Biochemist: What is the target, and where does the binder sit?

Structural biologist: It is DNA polymerase III, or possibly one domain of it. The site is a hydrophobic helical patch bordered by loops carrying aromatic and charged residues. All structures and binding effects discussed here are computed, not measured.

Biochemist: The target sequence is: MNFISIDFETATSERNSPCEIGLTFVKDGKVIDTQSWLIKPKCYPQFDPFNIAIHGIEPKDVSGKLEFNKLWKTKLKPLLENQFVIAHFASFDLSVLRHTLELYKIPFPDLQYSCSYTFSKKVWPKLLSYDLKSLCNLNKISFEHHRAGEDSLACAKLSIKAFKAAEVNHIDDFPRKLGTTIGKLFVGGYKPSETKRVHPALTIVGDSSKHDHESIFYKKSVVFTGTLSSMVRKDAQQTVADIGGINSDIVSKETDFLVVGQQDFKRVGEDGMSRKQEKAQSLLKKGSSIEVMAESDFLRNV

The starting 75-residue minibinder is: GLTDEEFERQFRQFKRNVVRYIESRDPKHFGPEFEVEDPSDEEFAAYLDPNTPDGREARRILRAFLREMEKRRQQ

In silico complex, binder last:
């Protein structure tokens, strides 16, 4: 496997405030180099005290450093264009990259990416924590905390061990062997790296003898999001199909109901809402009649 | 100079950030996507237990924060 691991440190809670970047280059399963750069963030001299407490980088350390746009043009773009990139919590580091490129009005590069946090859950299941330090301790990888060069090196070493353990030799192996899709950046957009779903709603076949013409779900399109506490999602979808409703995995303008289960509010790299909830909010602003309901409301109506 | 009001605002945010950090096990969670209620003084003190690795780390972060706030008072 050839890849580049990436890590950012940020000056503030804003995703467009990088103050350090680290890259570790892996060729044929071996670390060949680690490079890091301090960055003068556009918000200079604003540094949040918490961020300083975490990584130790202060305004004085970056006062003479390049801003991201110049560092990008001269160093980073040539290194990252058309590459496969790995980050631990890639939704964070790729969000930092995207928001910073947008701040400087720079088009996104072409690259593919994956998340070592996510694929480590497949390789080493049932751990108490999947943060970089915990996984590195498990795998006997030492590193100094909270500096981008050291963190990118640790991420690279961890990923090498994960690919060996899962027998991953190419990015095409990721869906089958690691249960994840490959993320992409490209001019004008991006596609996140996601956990693969194994049971699409379209495979659920209802029992027409159980149709309930008085149900609010009869002939209505229903989408589920989050984890249901009362039943497995497949069983809820079966109930909808038996009633005479229509299951879908995708929120669209055709969706009548979005049923919201438990959200993991501690999940890494996600917004405070699922993508389905965000889509439903957008449709509501455009005048859709979609109804967003809690699991308890769904149960009262089935 | 740092005002007392600004210190209090910064310290409330710092306490939330320590809770996010310890509960998520990841310092990259500095933003609002992990909402945390303001801890009481007693709740926050529990995160500073020197007999645990997490408490020792939180104490290190607190000391670094207080040094930075002192620098800002003197400016």

How do they meet?

Structural biologist: The binder's first and third helices cover the target's Pro49, Phe50, Ile52, Ala53 and Ile54. A binder loop reaches the target's Phe89 and Phe92.

Biochemist: Binder Glu68, in the third helix, lies against target Pro49 and Ile52, near the target's similarly charged Glu58. Does E68Q hurt or help binding?

Structural biologist: Neither, by prediction, so the starting design stays. Gln68 keeps the packing and hydrogen-bonds to Pro49's backbone. However, the binder shifts: its Arg72 leaves target Phe47 and Pro49, and its Lys28 loses a salt bridge to target Asp93. Gains and losses may cancel.

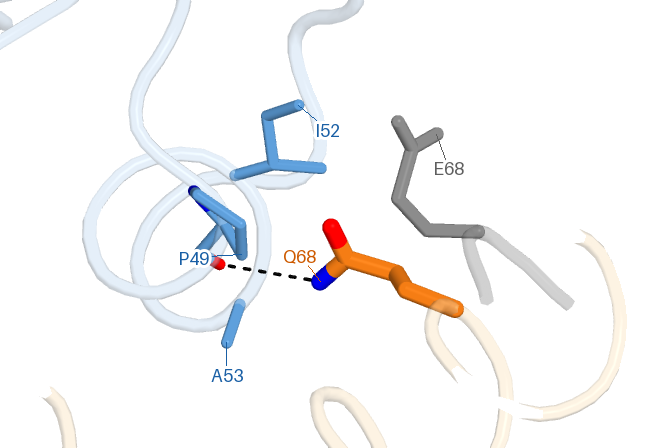
E68Q beside target Pro49, Ile52 and Ala53, with the old side chain gray, the new one orange and target residues blue. Only one of the repeated predictions is pictured each time, with dashes for its possible hydrogen bonds; a bond that most other predictions lack is treated as absent in the text.

Biochemist: Binder Val18, in the first helix, grazes target Phe50. True or false: V18R weakens binding.

Structural biologist: True, predicted binding weakens. No reliable bound arrangement emerges, so I can only infer that a long, charged side chain suits this hydrophobic edge poorly.

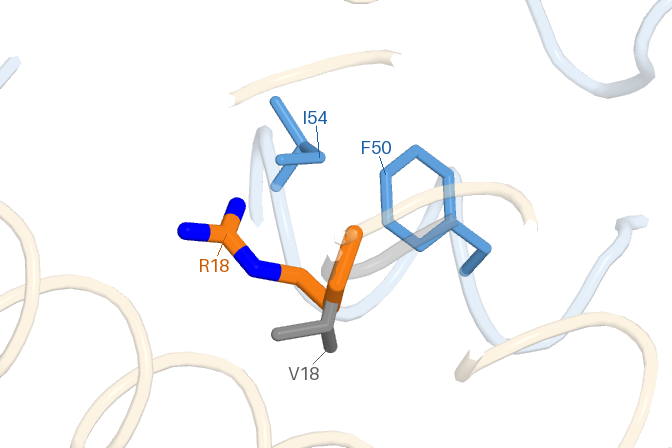
V18R with target Phe50 and Ile54.

Biochemist: Binder Phe65, in the third helix, rests on target Pro49. Can the F65Y variant out-bind the best design so far?

Structural biologist: Yes, it is predicted to, and F65Y is carried forward. Tyr65 still rests on Pro49, while the binder repositions. The aromatic ring is preserved, but the contacts don't explain the hydroxyl's benefit.

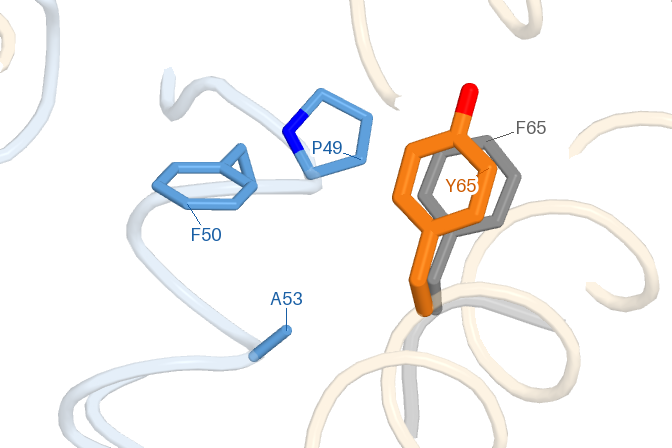
F65Y with target Pro49, Phe50 and Ala53.

Biochemist: With Tyr65 in place, binder Glu68 still touches target Pro49 and Ile52, near Glu58. In deciding what to keep, should we expect E68Q to bind worse than this design?

Structural biologist: Yes, it is predicted to bind worse. Gln68 again bonds to Pro49's backbone, and binder Tyr21 gains contact with target Phe50. But the shifted binder loses its Arg72 contacts and its Lys71 salt bridge to target Glu58, which may outweigh those gains.

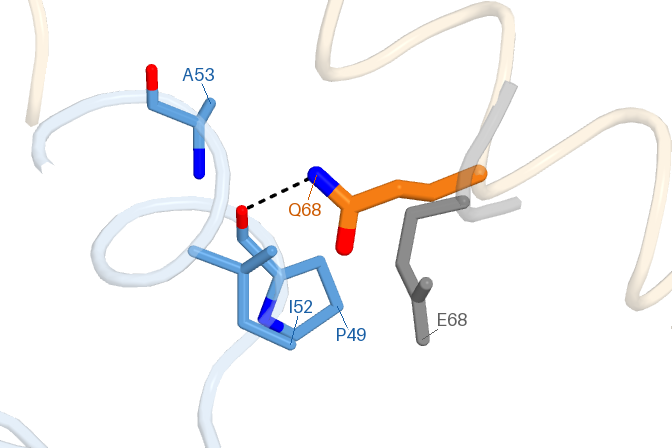
E68Q in the Tyr65 design, with target Pro49, Ile52 and Ala53.

Biochemist: Would you expect Y65P, replacing the binder ring on target Pro49, to destabilise the complex?

Structural biologist: Yes, the predicted loss is large, and the binder cannot be placed with confidence. Proline removes the ring and a backbone hydrogen-bond donor, probably disrupting the third helix.

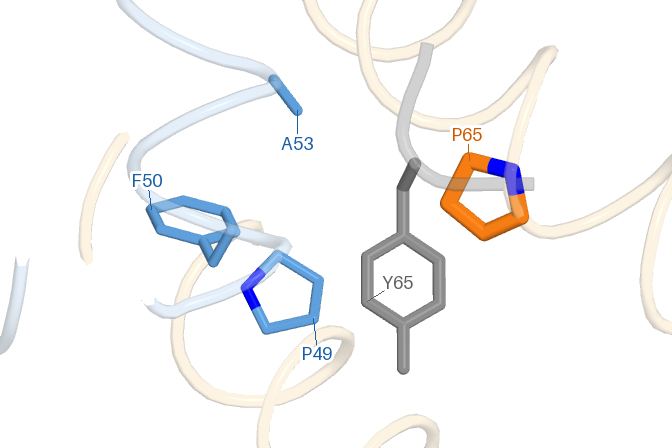
Y65P laid onto the earlier design's pose, with target Pro49, Phe50 and Ala53.

Biochemist: Binder Phe14, in the first helix, sits against target Phe50. Say whether F14Y hurts or helps.

Structural biologist: It hurts predicted binding badly. There is no dependable model of the complex, but the added hydroxyl may be hard to accommodate at a nonpolar contact.

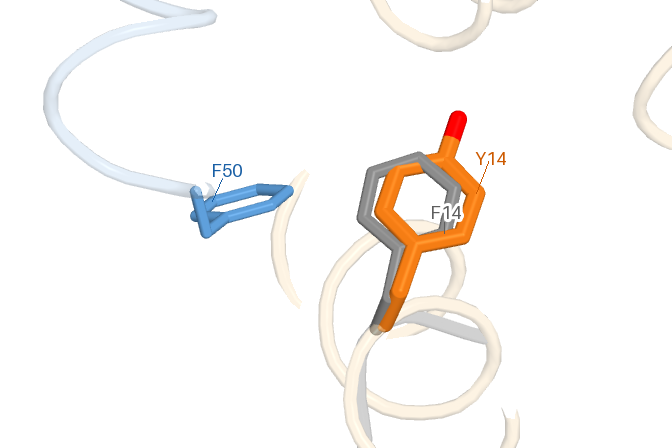
F14Y laid onto the earlier design's pose, with target Phe50.

Biochemist: Pro32, in the binder's loop, just brushes target Ser13. True or false: P32L makes a weaker binder.

Structural biologist: True, as modelled. The binder shifts, and Leu32 only skims target Lys266. Proline's rigidity may help shape the loop, and leucine finds little packing in return.

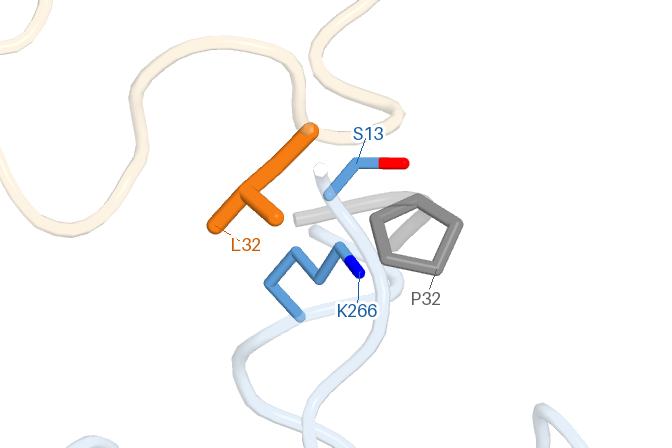
P32L with target Ser13 and Lys266.

Biochemist: Binder Lys71, in the third helix, forms that salt bridge with target Glu58. Can K71S out-bind the best design so far?

Structural biologist: No, its predicted binding falls short. The binder moves, and Ser71 makes no lasting target contact. Losing the charge pair is a plausible cause.

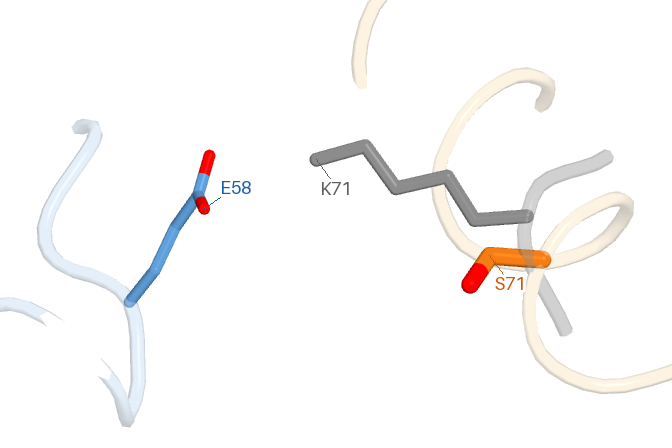
K71S with target Glu58.

Biochemist: Binder Ser24, in the loop just after the first helix, has no consistent target contact. Should the S24G variant bind worse than the best design so far?

Structural biologist: No, it is predicted to bind far better, so S24G is kept. Gly24 only lightly touches target Ser129 and Asp131, but the binder resettles. Its His29 meets target Phe92, its Phe30 meets target Phe89, and its Glu57 forms a salt bridge with target Lys133. Meanwhile, its Arg25 leaves target Asp131, and its Lys28 gives up salt bridges to target Asp7 and Asp93. Glycine may allow a backbone turn that seats the loop better.

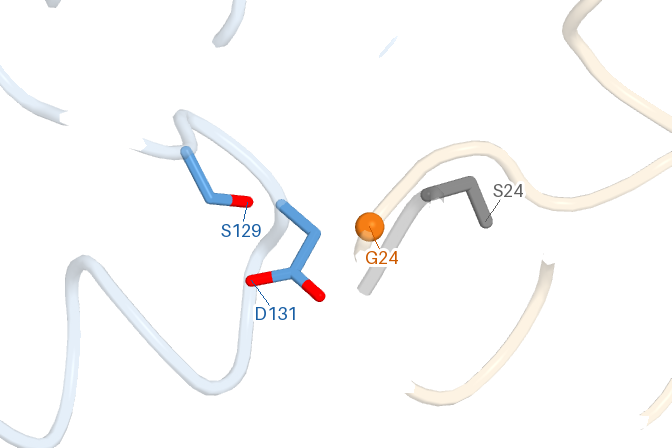
S24G with target Ser129 and Asp131.

Biochemist: Binder Glu23, ending the first helix, scarcely reaches target Ser129. Would you expect E23A to destabilise the complex?

Structural biologist: Yes, severely, according to the prediction. Ala23 has no stable target contact, and the shifted binder loses the bridge from its Glu57 to target Lys133. Glu23 may help position the binder indirectly, since its own contact explains little.

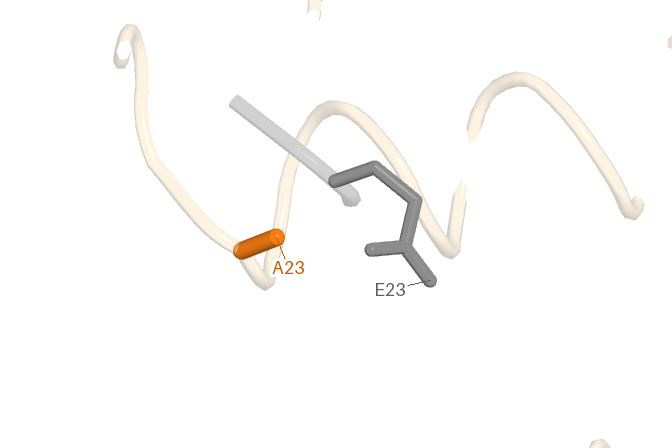
E23A, with no target residue close enough to be drawn.

Biochemist: In the binder's loop, Lys28 now lies against target Phe92 and makes a backbone hydrogen bond with target Arg15. Does K28A hurt or help?

Structural biologist: It greatly hurts computed binding. The binder shifts, and Ala28 holds neither contact. Lysine's long hydrocarbon stem probably supplies packing against the ring that a methyl cannot.

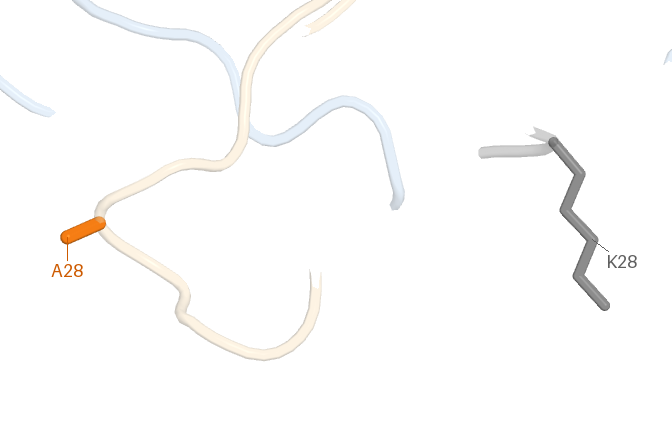
K28A, with the old binder laid onto the new pose and no target residue near enough to draw.

Biochemist: Binder Glu68 still contacts target Pro49 and Ile52. True or false: E68M weakens binding.

Structural biologist: True, the prediction is weaker. Met68 keeps both contacts and adds target Ala53, so the contacts don't explain the loss. Extra hydrophobic contact is no guarantee of improvement.

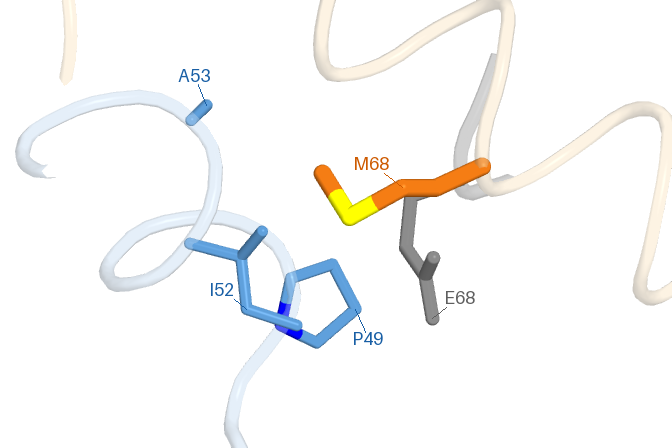
E68M with target Pro49, Ile52 and Ala53.

Biochemist: With Gly24 present, binder Phe14 still sits on target Phe50. Can F14Y out-bind the best design so far in this setting?

Structural biologist: No, it is predicted to fall far short. Tyr14 retains the Phe50 contact, but the binder moves and its Glu57 parts from target Lys133. Both F14Y results suggest that the hydroxyl fits poorly here.

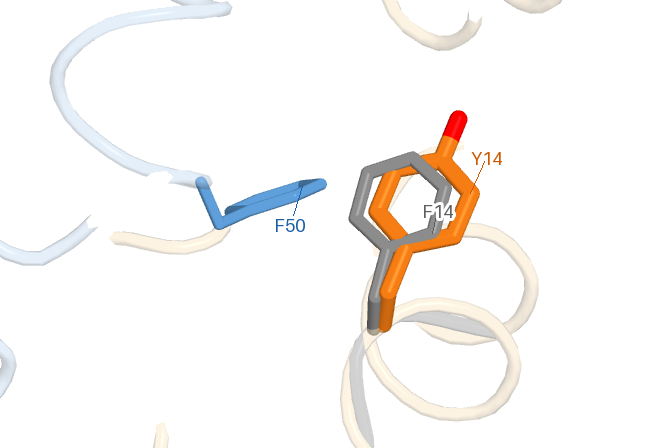
F14Y with target Phe50, the old binder laid onto the new pose.

Biochemist: Binder Tyr65 rests on target Pro49. For choosing which design to keep, should Y65N bind worse?

Structural biologist: Yes, far worse in the prediction. Asn65 touches Pro49 and hydrogen-bonds to target Phe50's backbone, but the binder shifts and its Glu57 loses target Lys133. Together with Y65P, this suggests that the position needs an aromatic ring, which a hydrogen bond cannot replace.

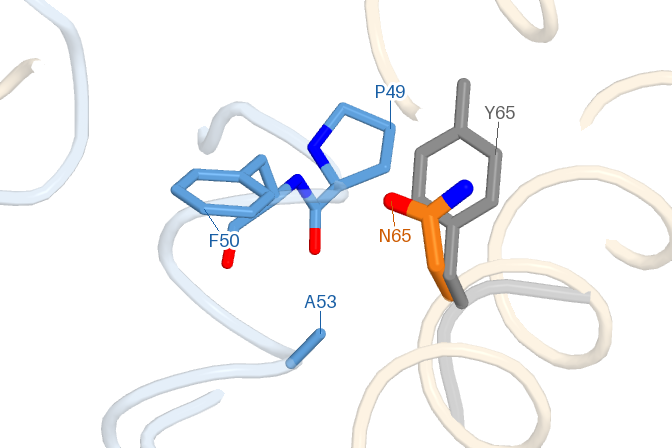
Y65N with target Pro49, Phe50 and Ala53, the old binder laid onto the new pose.

Biochemist: Which design is best overall?

Structural biologist: S24G+F65Y, which is predicted to bind far better than the start and has a confidently modelled interface. Its sequence is: GLTDEEFERQFRQFKRNVVRYIEGRDPKHFGPEFEVEDPSDEEFAAYLDPNTPDGREARRILRAYLREMEKRRQQ

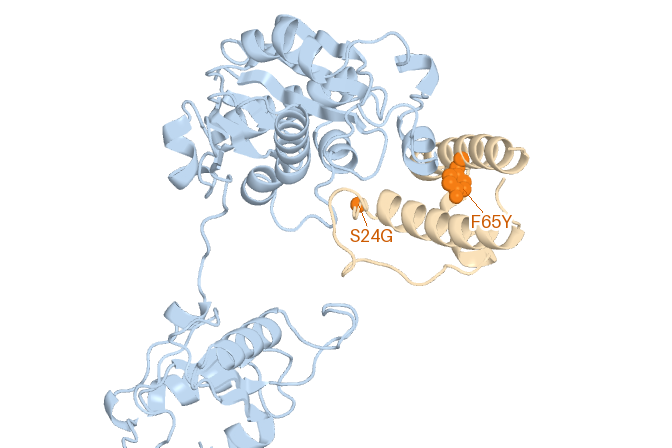
The final complex, with the target pale blue, the binder pale orange and the S24G+F65Y changes as orange spheres.

Biochemist: What does this target want from a binder?

Structural biologist: The predictions favor nonpolar cover for the target's helical patch: binder Phe14 on Phe50, Tyr65 and Met69 on Pro49, Ala64 on Ala53, and Tyr21 and Ile61 on Ile54. In the binder's loop they favor flexible Gly24 and rigid Pro32, with long Lys28 and aromatic His29 and Phe30 covering target Phe92, Phe89 and Tyr117.

Polar contacts complete the modelled interface. Binder Asp54 and Glu57 pair with target Lys133, binder Tyr21 and Glu57 hydrogen-bond to target His146, and binder Arg72 bonds to target Phe47's backbone. Every variant that loses the bridge between Glu57 and Lys133 fares far worse, although none isolates its contribution.

On the binder, the predictions also favor keeping Glu23, Glu68 and Lys71, though Lys71's salt bridge is absent from the final interface. They disfavor arginine at 18, a hydroxyl on Phe14, trimming Lys28 to alanine, and giving up the aromatic ring at 65.